Researcher: What surface does this antibody Fv cover on its target, the bacterial quinol monooxygenase YgiN?

The target sequence is: MTNATAPSTRPEGLATMPGPIPFAKQPSEARHDGAIVTGKNREDGREAFYIHIEAKPGRGDGIVQMLRDIYGCVLDEPATGPWLGVRYSERVFGIFESFPNIAGRHAHVAGGGGDIFRDNARMNDILLQPAHVYRLDVLLNKADIGK

The starting design is: VH: EVQLVESGGGLVQPGGSLRLSCAASGFTLSDYLMNWVRQAPGKGLEWVGEIQRKGLKYTTHYAESVKGRFTISRDDSKNSLYLQMNSLKTEDTAVYYCARNELLGPDDDDFVLVMDPWGQGTTVTVSS VL: DIVMTQTPLSLSVTPGQPASISCKSSQSLQNLSGNNKLNWVLQKPGQSPQRLIYEASNRASGVPDRFSGSGSGTDFTLKISRVEAEDVGVYYCMQNWSPPTFGQGTKLEIK

Co-folded model of the target and the binder:
């Protein structure tokens, strides 16, 4: 947990998250995609994403704005929900989101939120590394936990 | 049958203005990021600018060579894209293409943007 | 902006013979996953540009398998294993970081 160089995941929270994205050898000059997607593409039942997001030093406010922009797109998406934009620390954020089926998930990826992650200039300005999108099957869901 | 058709080209004097149109058919323009690309006579392709789709509030970006003089807009009710060119210079002489950024990829969750299709082009000549 | 440099700028090929076009970028086009944001575009005589290869090596739909792309980082190559008459035109490499930029073009002719 003291490996602060090759993976910058040593900070107190990152060791407990789902598998980290590989760090670039030259993080300050390396260009990267806005996101990478992993996990099996399953076609049955309710689908979800978890998205792990890590900001460049001093760019946490840029991620907050990105999340607000994505939220604005999601409000117009009838097949995306629940959607939670979350903050773990100054530089570590996430998105938990769910879709009734794979078609809803694909529509979300092709939507405005996806376009934000496809904006190379913006993503390279604020992200330390590609956001890591994990494909998830929803095994259990308690939908009415209070409003 | 996805198609893009540019129009509005012509002869204009330096310092003049011209407005190009790009009519889309076979797809809903409001769902796509769109580009303008130009080709000067006997030269290669040069990206001019882009406009984001409605969900991203039509944000625009421009090449440095045209910033402040050119404006990209769209009218989704007419399925049309526009390029307003002001303060034209002789180096703006070119064939102007509009191009759609299509989402391609081996995985429906992992798209890349590729310019496809391109329109047939419209010629702008800036000459005194 | 990333500068794209193509060589040669003109190429005259006997039908049935191979052709090779080089493209070099002023900065690496490779992302963290090892994929390269390099596209090849063909402009046939009197026609608008059309996509040919995306992400350095993937043929677009409808592109014959005699076309292949390769390379990584800053050095990329487009090869045509056996040139045919319909292959004449100008070939451009294009980087797809921001902003997009094109090489100067390589004019392919049949001799």
């Amino acid at each position: 947990m003291t490996n602060a160089t090759a993976p910058s995941t040593r900070p107190e929270g990152l060791a407990t998250m789902p598998g980290p994205i590989p760090f670039a050898k030259q993080p300050s000059e390396a260009r990267h995609d806005g996101a990478i997607v992993t996990g099996k593409n399953r076609e049955d039942g309710r689908e979800a994403f978890y998205i792990h997001i890590e900001a460049k030093p001093g760019r946490g406010d840029g991620i907050v704005q990105m999340l607000r922009d994505i939220y604005g797109c999601v409000l117009d998406e009838p097949a995306t929900g629940p959607w939670l934009g979350v903050r773990y620390s100054e530089r570590v954020f996430g998105i938990f989101e769910s879709f009734p089926n794979i078609a809803g998930r694909h529509a979300h990826v092709a939507g405005g939120g996806g376009d934000i992650f496809r904006d190379n200039a913006r993503m390279n300005d604020i992200l330390l590394q590609p956001a890591h999108v994990y494909r998830l099957d929803v095994l259990l869901n308690k939908a009415d936990i209070g409003k | 049958e996805v198609q893009l058709v540019e129009s509005g080209g012509g002869l204009v004097q330096p310092g003049g203005s011209l407005r190009l149109s790009c009519a889309a058919s076979g797809f809903t323009l409001s769902d796509y990021l769109m580009n303008w690309v130009r080709q000067a006579p006997g030269k290669g392709l040069e990206w001019v600018g882009e406009i984001q789709r409605k969900g991203l509030k039509y944000t625009t970006h421009y090449a440095e060579s045209v910033k402040g003089r050119f404006t990209i807009s769209r009218d989704d009710s007419k399925n049309s894209l526009y390029l307003q060119m002001n303060s034209l210079k002789t180096e703006d002489t070119a064939v102007y293409y509009c191009a759609r950024n299509e989402l391609l990829g081996p995985d429906d969750d992992d798209f890349v943007l590729v310019m496809d299709p391109w329109g047939q082009g419209t010629t702008v000549t800036v000459s005194s | 902006d990333i500068v794209m440099t193509q060589t040669p700028l003109s190429l005259s090929v006997t039908p049935g013979q191979p052709a090779s076009i080089s493209c070099k970028s002023s900065q690496s086009l490779q992302n963290l996953s090892g994929n390269n944001k390099l596209n090849w575009v063909l402009q046939k005589p009197g026609q608008s540009p059309q996509r040919l290869i995306y992400e350095a090596s993937n043929r677009a739909s409808g592109v014959p398998d005699r076309f292949s792309g390769s390379g990584s980082g800053t050095d990329f190559t487009l090869k045509i294993s056996r040139v045919e008459a319909e292959d004449v035109g100008v070939y451009y490499c294009m980087q797809n970081w921001s902003p997009p930029t094109f090489g100067q073009g390589t004019k392919l002719e049949i001799k």

Modeller: It covers a helical stretch carrying Val109, Asp115 and Arg118, a strand and loop around Arg31, His32 and Asp33, and the basic pair Arg105 and Arg135. All structures and binding outcomes here are computed, not measured. Numbering is sequential along each chain. Antibody residues are marked heavy or light, and the rest are the target's. Each mutant is built on and compared with the reference, the best design so far.

Researcher: What does heavy L56V + L103Y do?

Modeller: Heavy Leu56 in CDR-H2 rests against Asp115 and Ile116, and heavy Leu103 in CDR-H3 against Ala110 and Arg118. The mutant underperforms in silico. It has no reliable pose, so lost reach from valine or crowding from tyrosine is conjecture.

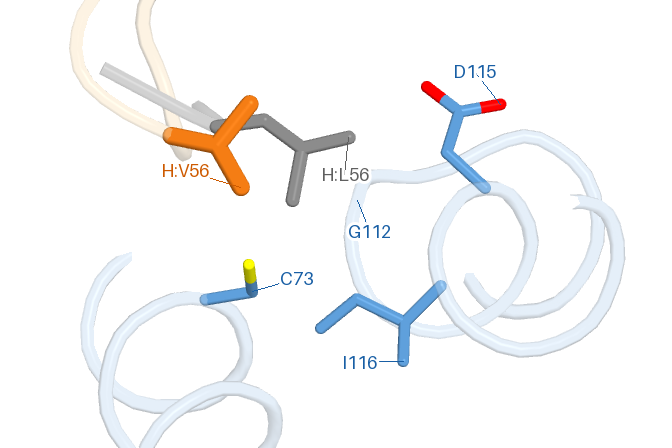
Heavy L56V is overlaid on the reference pose near Asp115 and Ile116, with the old side chain gray, the new orange and target residues blue. Each close-up shows one of several predicted models, with close polar atoms joined by dashes; the description keeps to bonds found in a majority of the models.

Researcher: And heavy R53Q + light L32V?

Modeller: Heavy Arg53 forms a salt bridge with Asp115 and hydrogen-bonds to Ala110's backbone, but lies near the positive Arg118. Light Leu32 touches His32 and Pro130. Predicted binding is about unchanged. Glutamine bonds to Asp115 and the Gly111 and Gly112 backbones, plausibly compensating for the salt bridge, while valine keeps both of leucine's partners.

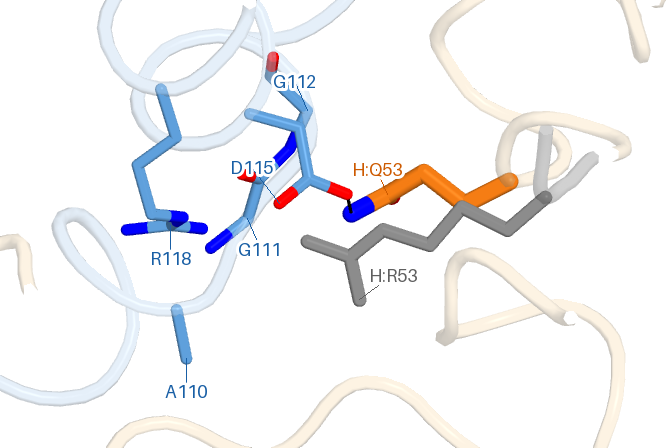
Heavy R53Q is shown with Gly111, Gly112, Asp115 and Arg118.

Researcher: What about heavy G55R + D108G?

Modeller: Heavy Gly55 grazes Cys73, and heavy Asp108 leans on His106. The pair is predicted to destabilize the complex greatly. No dependable pose emerges, though arginine might crowd CDR-H2 or glycine loosen CDR-H3.

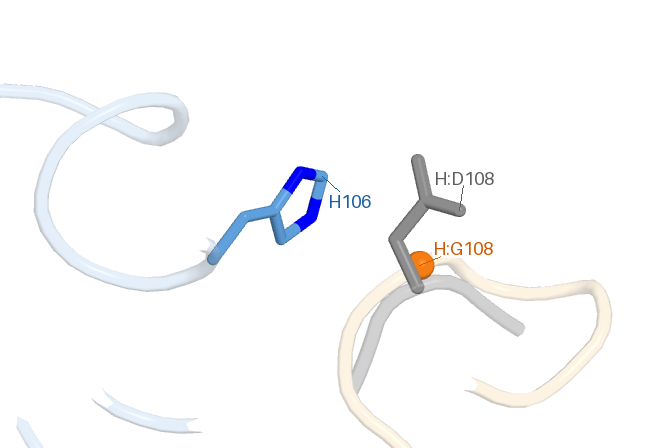
Heavy D108G appears beside His106.

Researcher: How does heavy L103V fare?

Modeller: This shortens the leucine touching Ala110 and Arg118, and the mutant performs about the same in silico. Valine keeps only Arg118, suggesting that its contact with Ala110 is dispensable.

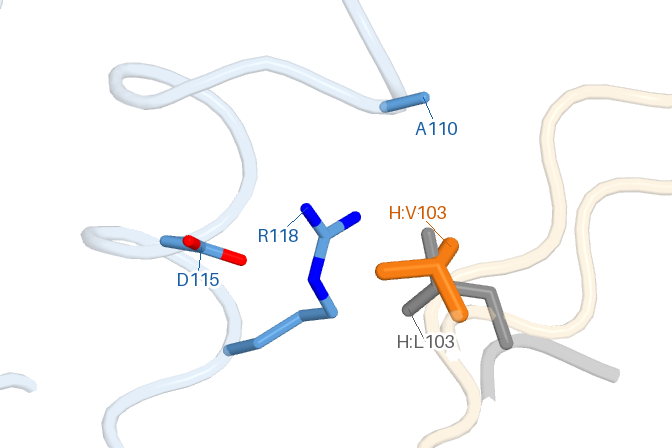
Heavy L103V is drawn with Ala110, Asp115 and Arg118.

Researcher: And heavy L113I + light W97S?

Modeller: Heavy Leu113 lies against Arg118, while light Trp97 in CDR-L3 spans Arg31, His32 and Asn120. The combination is predicted to diminish binding. Serine probably cannot replace the broad ring, but the pose is uncertain and either substitution could be responsible.

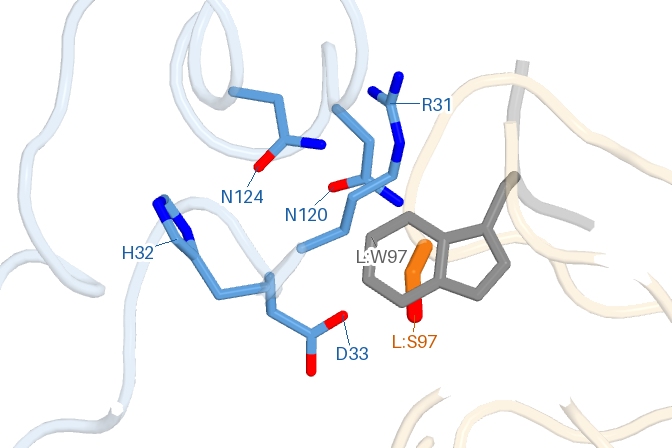
Light W97S is shown near Arg31, His32 and Asn120.

Researcher: What happens with heavy R53S + light Q27L?

Modeller: Heavy Arg53 pairs with Asp115, and light Gln27 only brushes Arg31. This mutant underperforms in silico, without a trustworthy pose. Serine may be too short for the bonds that arginine and glutamine make, although the light substitution could also matter.

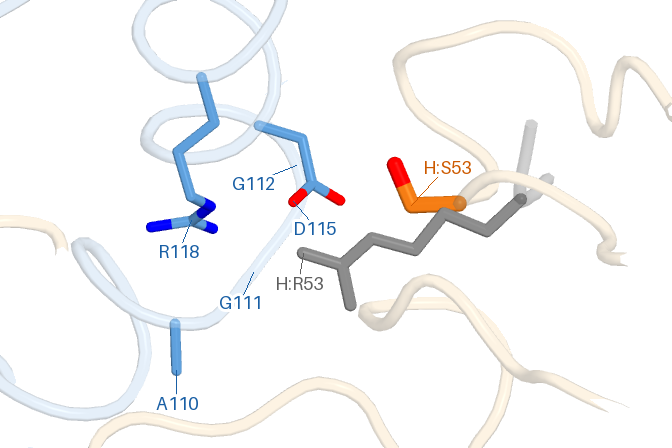
Heavy R53S appears with Ala110, Asp115 and Arg118.

Researcher: What about heavy L113R?

Modeller: The leucine, in CDR-H3, contacts Arg118. Replacing it is predicted to boost binding, and this mutant becomes the reference. Arginine still lies along Arg118 and adds a hydrogen bond to Asp115's backbone. Its long stem and polar tip apparently gain more than the nearby positive charge costs.

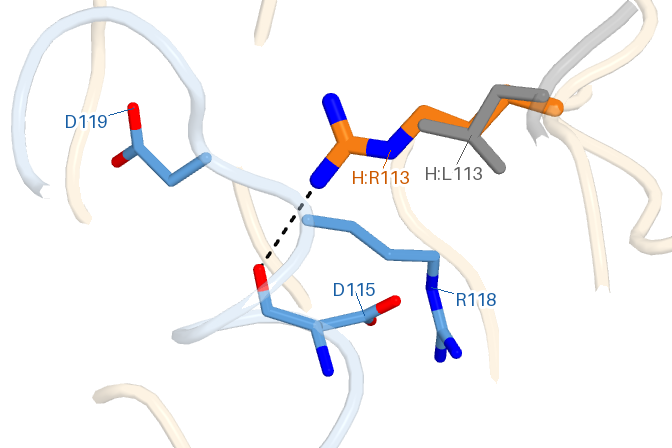
Heavy L113R is drawn with Asp115, Arg118 and Asp119.

Researcher: And heavy G55A + light P99H?

Modeller: Heavy Gly55 scarcely reaches Cys73, and light Pro99 has no consistent target partner. The pair is predicted to stabilize the complex, so both are carried forward. Neither gains contacts, but the pose shifts. Heavy Arg53 bonds to Gly111's backbone, heavy Asp108 trades His106 for a backbone bond to Arg135, and heavy Phe111 meets His32, while heavy Arg113 loses its bond to Asp115's backbone. The benefit may be indirect, and neither substitution can claim it alone.

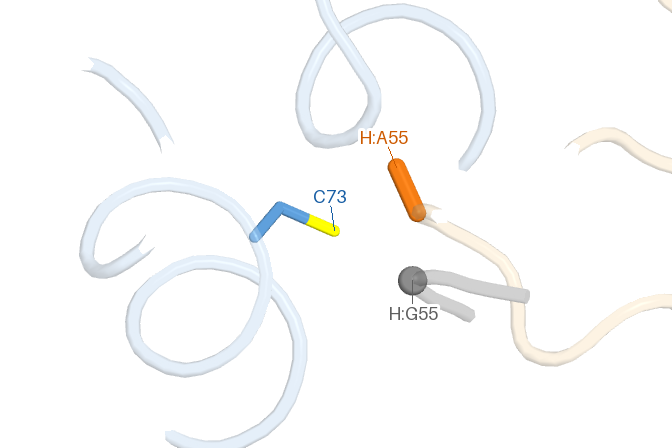
Heavy G55A appears beside Cys73.

Researcher: What does light N31L do?

Modeller: Light Asn31 in CDR-L1 touches and hydrogen-bonds to Asp33. The substitution is predicted to diminish binding sharply. Leucine touches His32 and Asp33 but cannot make that bond, and neighbouring light Leu32 loses Leu127 and Pro130. Covering a carboxylate with hydrocarbon probably costs more than the loop's new bonds to Arg31 return.

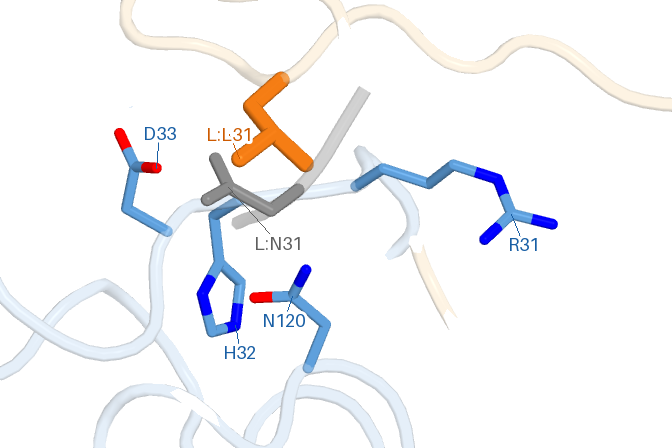
Light N31L is shown with Arg31, His32, Asp33 and Asn120.

Researcher: And light N31R + N35P?

Modeller: Besides the light Asn31 bond to Asp33, this involves light Asn35, which bonds to Arg31's backbone. The mutant underperforms by a wide margin in silico, and its placement is unresolved. Arginine may be too long despite its complementary charge, or proline, which donates no hydrogen bond, may distort the loop.

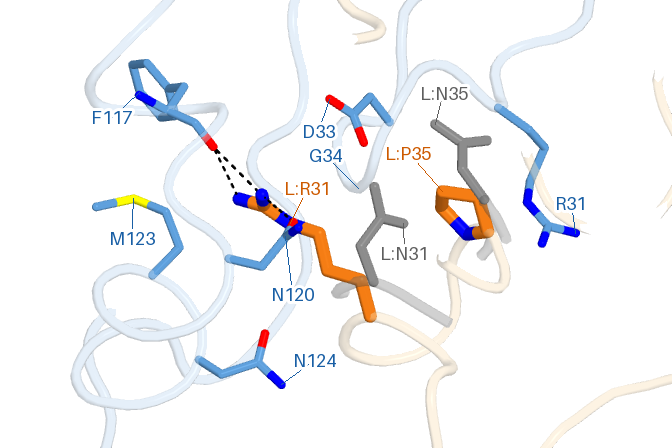
Light N31R + N35P is drawn near Arg31, Asp33 and Asn120.

Researcher: How about heavy R53Y + L56I?

Modeller: Heavy Arg53 holds Asp115 and the Ala110 and Gly111 backbones, while heavy Leu56 covers Asp115 and Ile116. Together the substitutions are predicted to destabilize the complex. Tyrosine hydrogen-bonds to Asp115 but lacks the charge and backbone bonds, and isoleucine only skims Asp115. Either loss could explain the result.

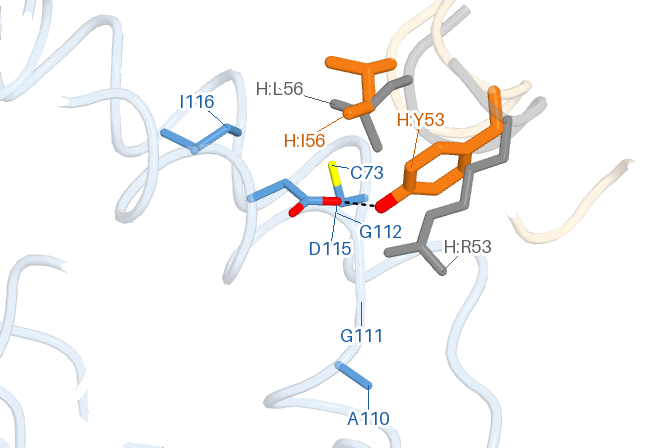
Heavy R53Y + L56I appears with Ala110, Gly111, Asp115 and Ile116.

Researcher: What about heavy D109I + light N35W?

Modeller: Heavy Asp109 forms salt bridges with Arg105 and Arg135, and light Asn35 contacts Arg31. In silico, the mutant roughly matches the reference. Isoleucine settles against Val37, Phe49 and Val109, while heavy Asp107 and heavy Asp108 take over the salt bridges. Tryptophan preserves the Arg31 contacts. Nonpolar packing and neighbouring acids seem to cover the loss.

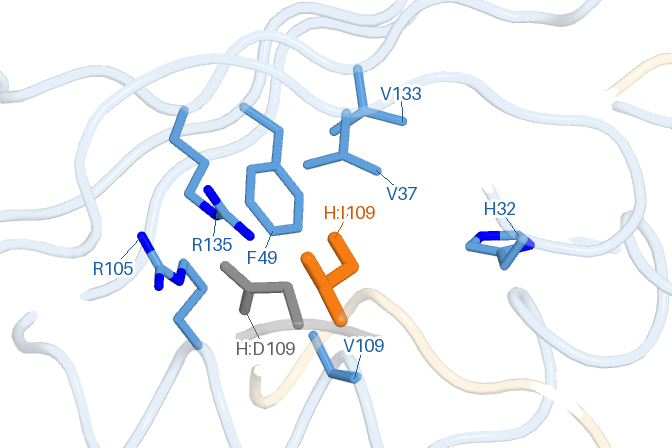
Heavy D109I is shown among Val37, Phe49, Arg105, Val109 and Arg135.

Researcher: And heavy L103P + R113E?

Modeller: In the current reference, heavy Leu103 touches Ala110, and heavy Arg113 lies along Arg118 with a salt bridge to Asp115. The pair is predicted to diminish binding. Proline makes no lasting contact, and glutamate pairs with Arg118 but sits near the negative Asp115. That repulsion, or proline's constraint on the loop, may outweigh the new pairing.

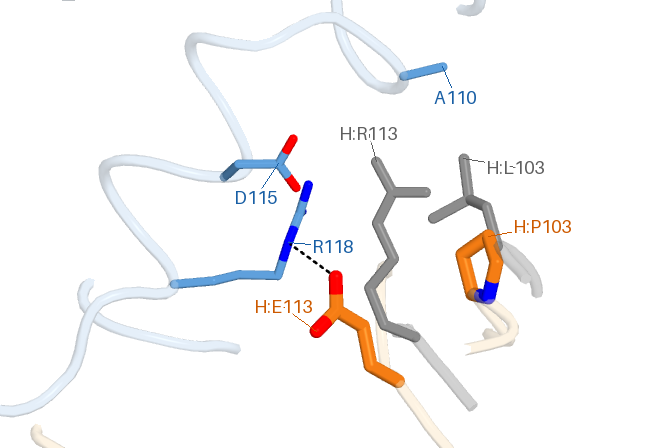
Heavy L103P + R113E is drawn with Ala110, Asp115 and Arg118.

Researcher: What happens with heavy D110S + R113L?

Modeller: Heavy Asp110 brushes Ala30, Arg31 and His32, and heavy Arg113 pairs with Asp115. Predicted binding stays about level, so the reference stands. Serine makes only faint contact, and leucine keeps Arg118 without the salt bridge. Since arginine earlier outperforms leucine in silico, serine may be offsetting a loss, or arginine may matter less in this pose.

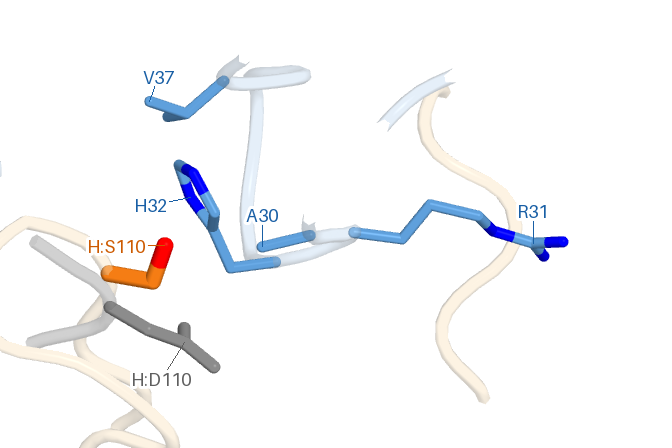
Heavy D110S appears near Ala30, Arg31 and His32.

Researcher: How does heavy D107E fare?

Modeller: Heavy Asp107 has marginal contact with Asn41 and His106. The modelled complex is about as stable as before. Glutamate bonds to both through its backbone, so the longer side chain seems to add little.

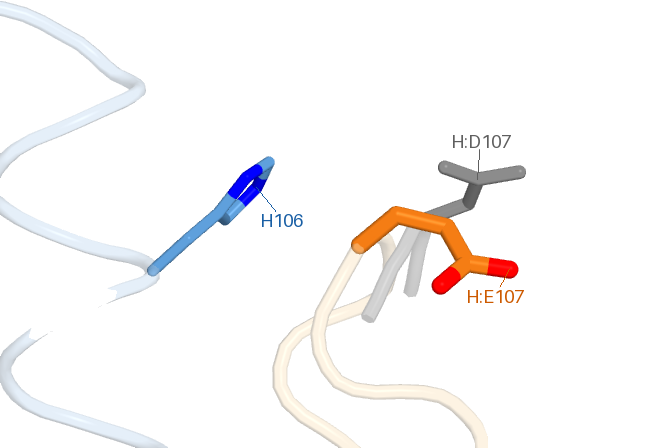
Heavy D107E is shown beside His106.

Researcher: And heavy D108F + light N96S?

Modeller: Heavy Asp108 bonds through its backbone to Arg135, and light Asn96 grazes Asn120. This pair is predicted to destabilize the complex severely. Phenylalanine reaches a nonpolar patch including Val37, Phe49, Val109 and Val133, while serine has no regular partner. Elsewhere, heavy Phe111 leaves His32, heavy Arg113 stops resting on Arg118, and light Asn35 loses its Arg31 bond. Accommodating the ring may disturb the wider interface, though serine's share is unknown.

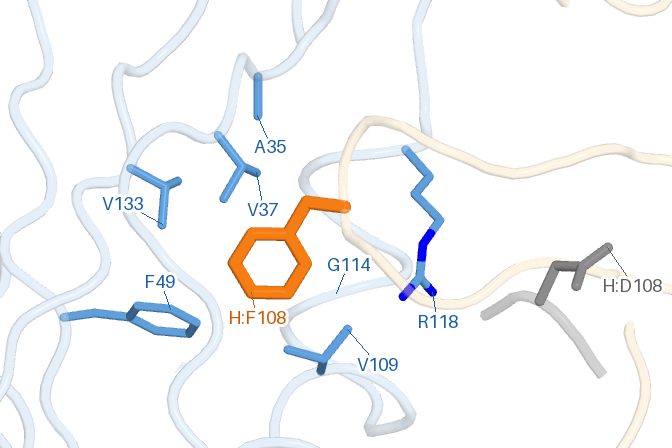
Heavy D108F is drawn near Val37, Phe49, Val109 and Val133, with the reference overlaid on the new pose.

Researcher: What about heavy D110S + F111L?

Modeller: Heavy Asp110 skims Ala30, Arg31 and His32, while heavy Phe111 touches His32 and Val109 and bonds through its backbone to Arg118. The mutant far outperforms the reference in silico and replaces it. Serine now nestles against Ala30 and His32 and hydrogen-bonds to the Arg31 and His32 backbones. Leucine covers Val109 and Ala110, keeping the Arg118 bond, and heavy Asp107 gains a salt bridge to Arg135. The smaller leucine may let serine approach the strand, since the same serine makes little contact beside phenylalanine, but neither substitution appears alone.

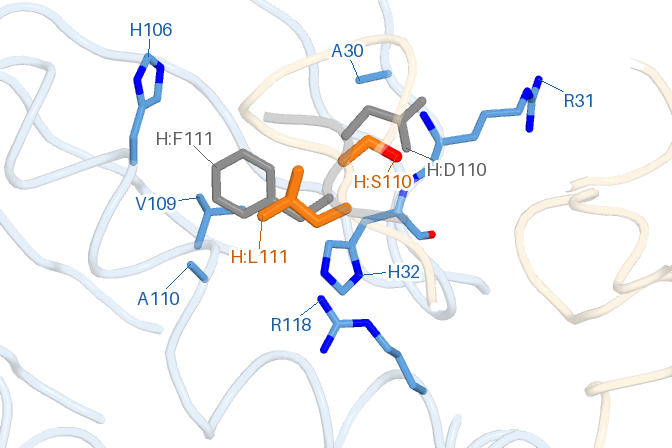
Heavy D110S + F111L is shown with Ala30, Arg31, His32, Val109 and Ala110.

Researcher: Which design ranks highest overall?

Modeller: That one, carrying heavy G55A + D110S + F111L + L113R and light P99H. Together these are predicted to boost binding greatly over the start.

Its sequence is: VH: EVQLVESGGGLVQPGGSLRLSCAASGFTLSDYLMNWVRQAPGKGLEWVGEIQRKALKYTTHYAESVKGRFTISRDDSKNSLYLQMNSLKTEDTAVYYCARNELLGPDDDSLVRVMDPWGQGTTVTVSS VL: DIVMTQTPLSLSVTPGQPASISCKSSQSLQNLSGNNKLNWVLQKPGQSPQRLIYEASNRASGVPDRFSGSGSGTDFTLKISRVEAEDVGVYYCMQNWSHPTFGQGTKLEIK

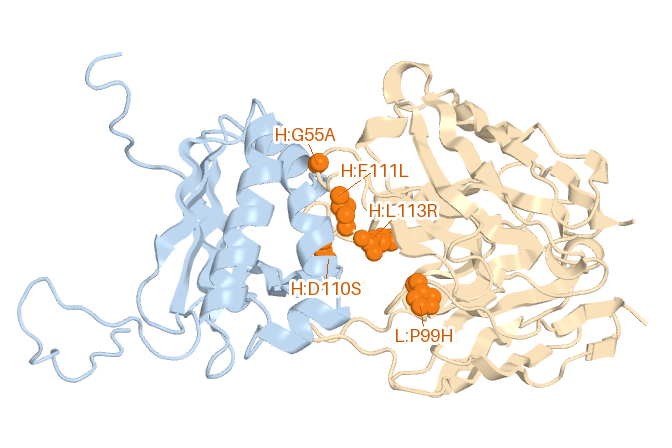
The whole complex shows the target in pale blue, the antibody in pale orange and side chains differing from the start as orange spheres.

Researcher: So what does this target want from a binder?

Modeller: Around Asp115, the predictions favor long hydrogen-bond donors: arginine at heavy 113, and arginine or perhaps glutamine at heavy 53. Beside them they favor leucine at heavy 56 against Ile116, and leucine or valine at heavy 103. Serine at heavy 110 with leucine at heavy 111 suits the strand backbone and Val109, while acids within heavy 107 to 109 answer Arg105 and Arg135. Asp33 is best served by asparagine at light 31, with light Lys37 supplying a salt bridge, and light Trp97 covers Asn120.

The predictions argue against leucine at light 31. Less certainly, because the substitutions come in pairs, they disfavor proline at light 35 or heavy 103, serine at heavy 53 or light 97, valine or isoleucine at heavy 56, glutamate at heavy 113, and glycine or phenylalanine at heavy 108. Extra nonpolar contact appears tolerable when the surrounding polar groups keep their partners.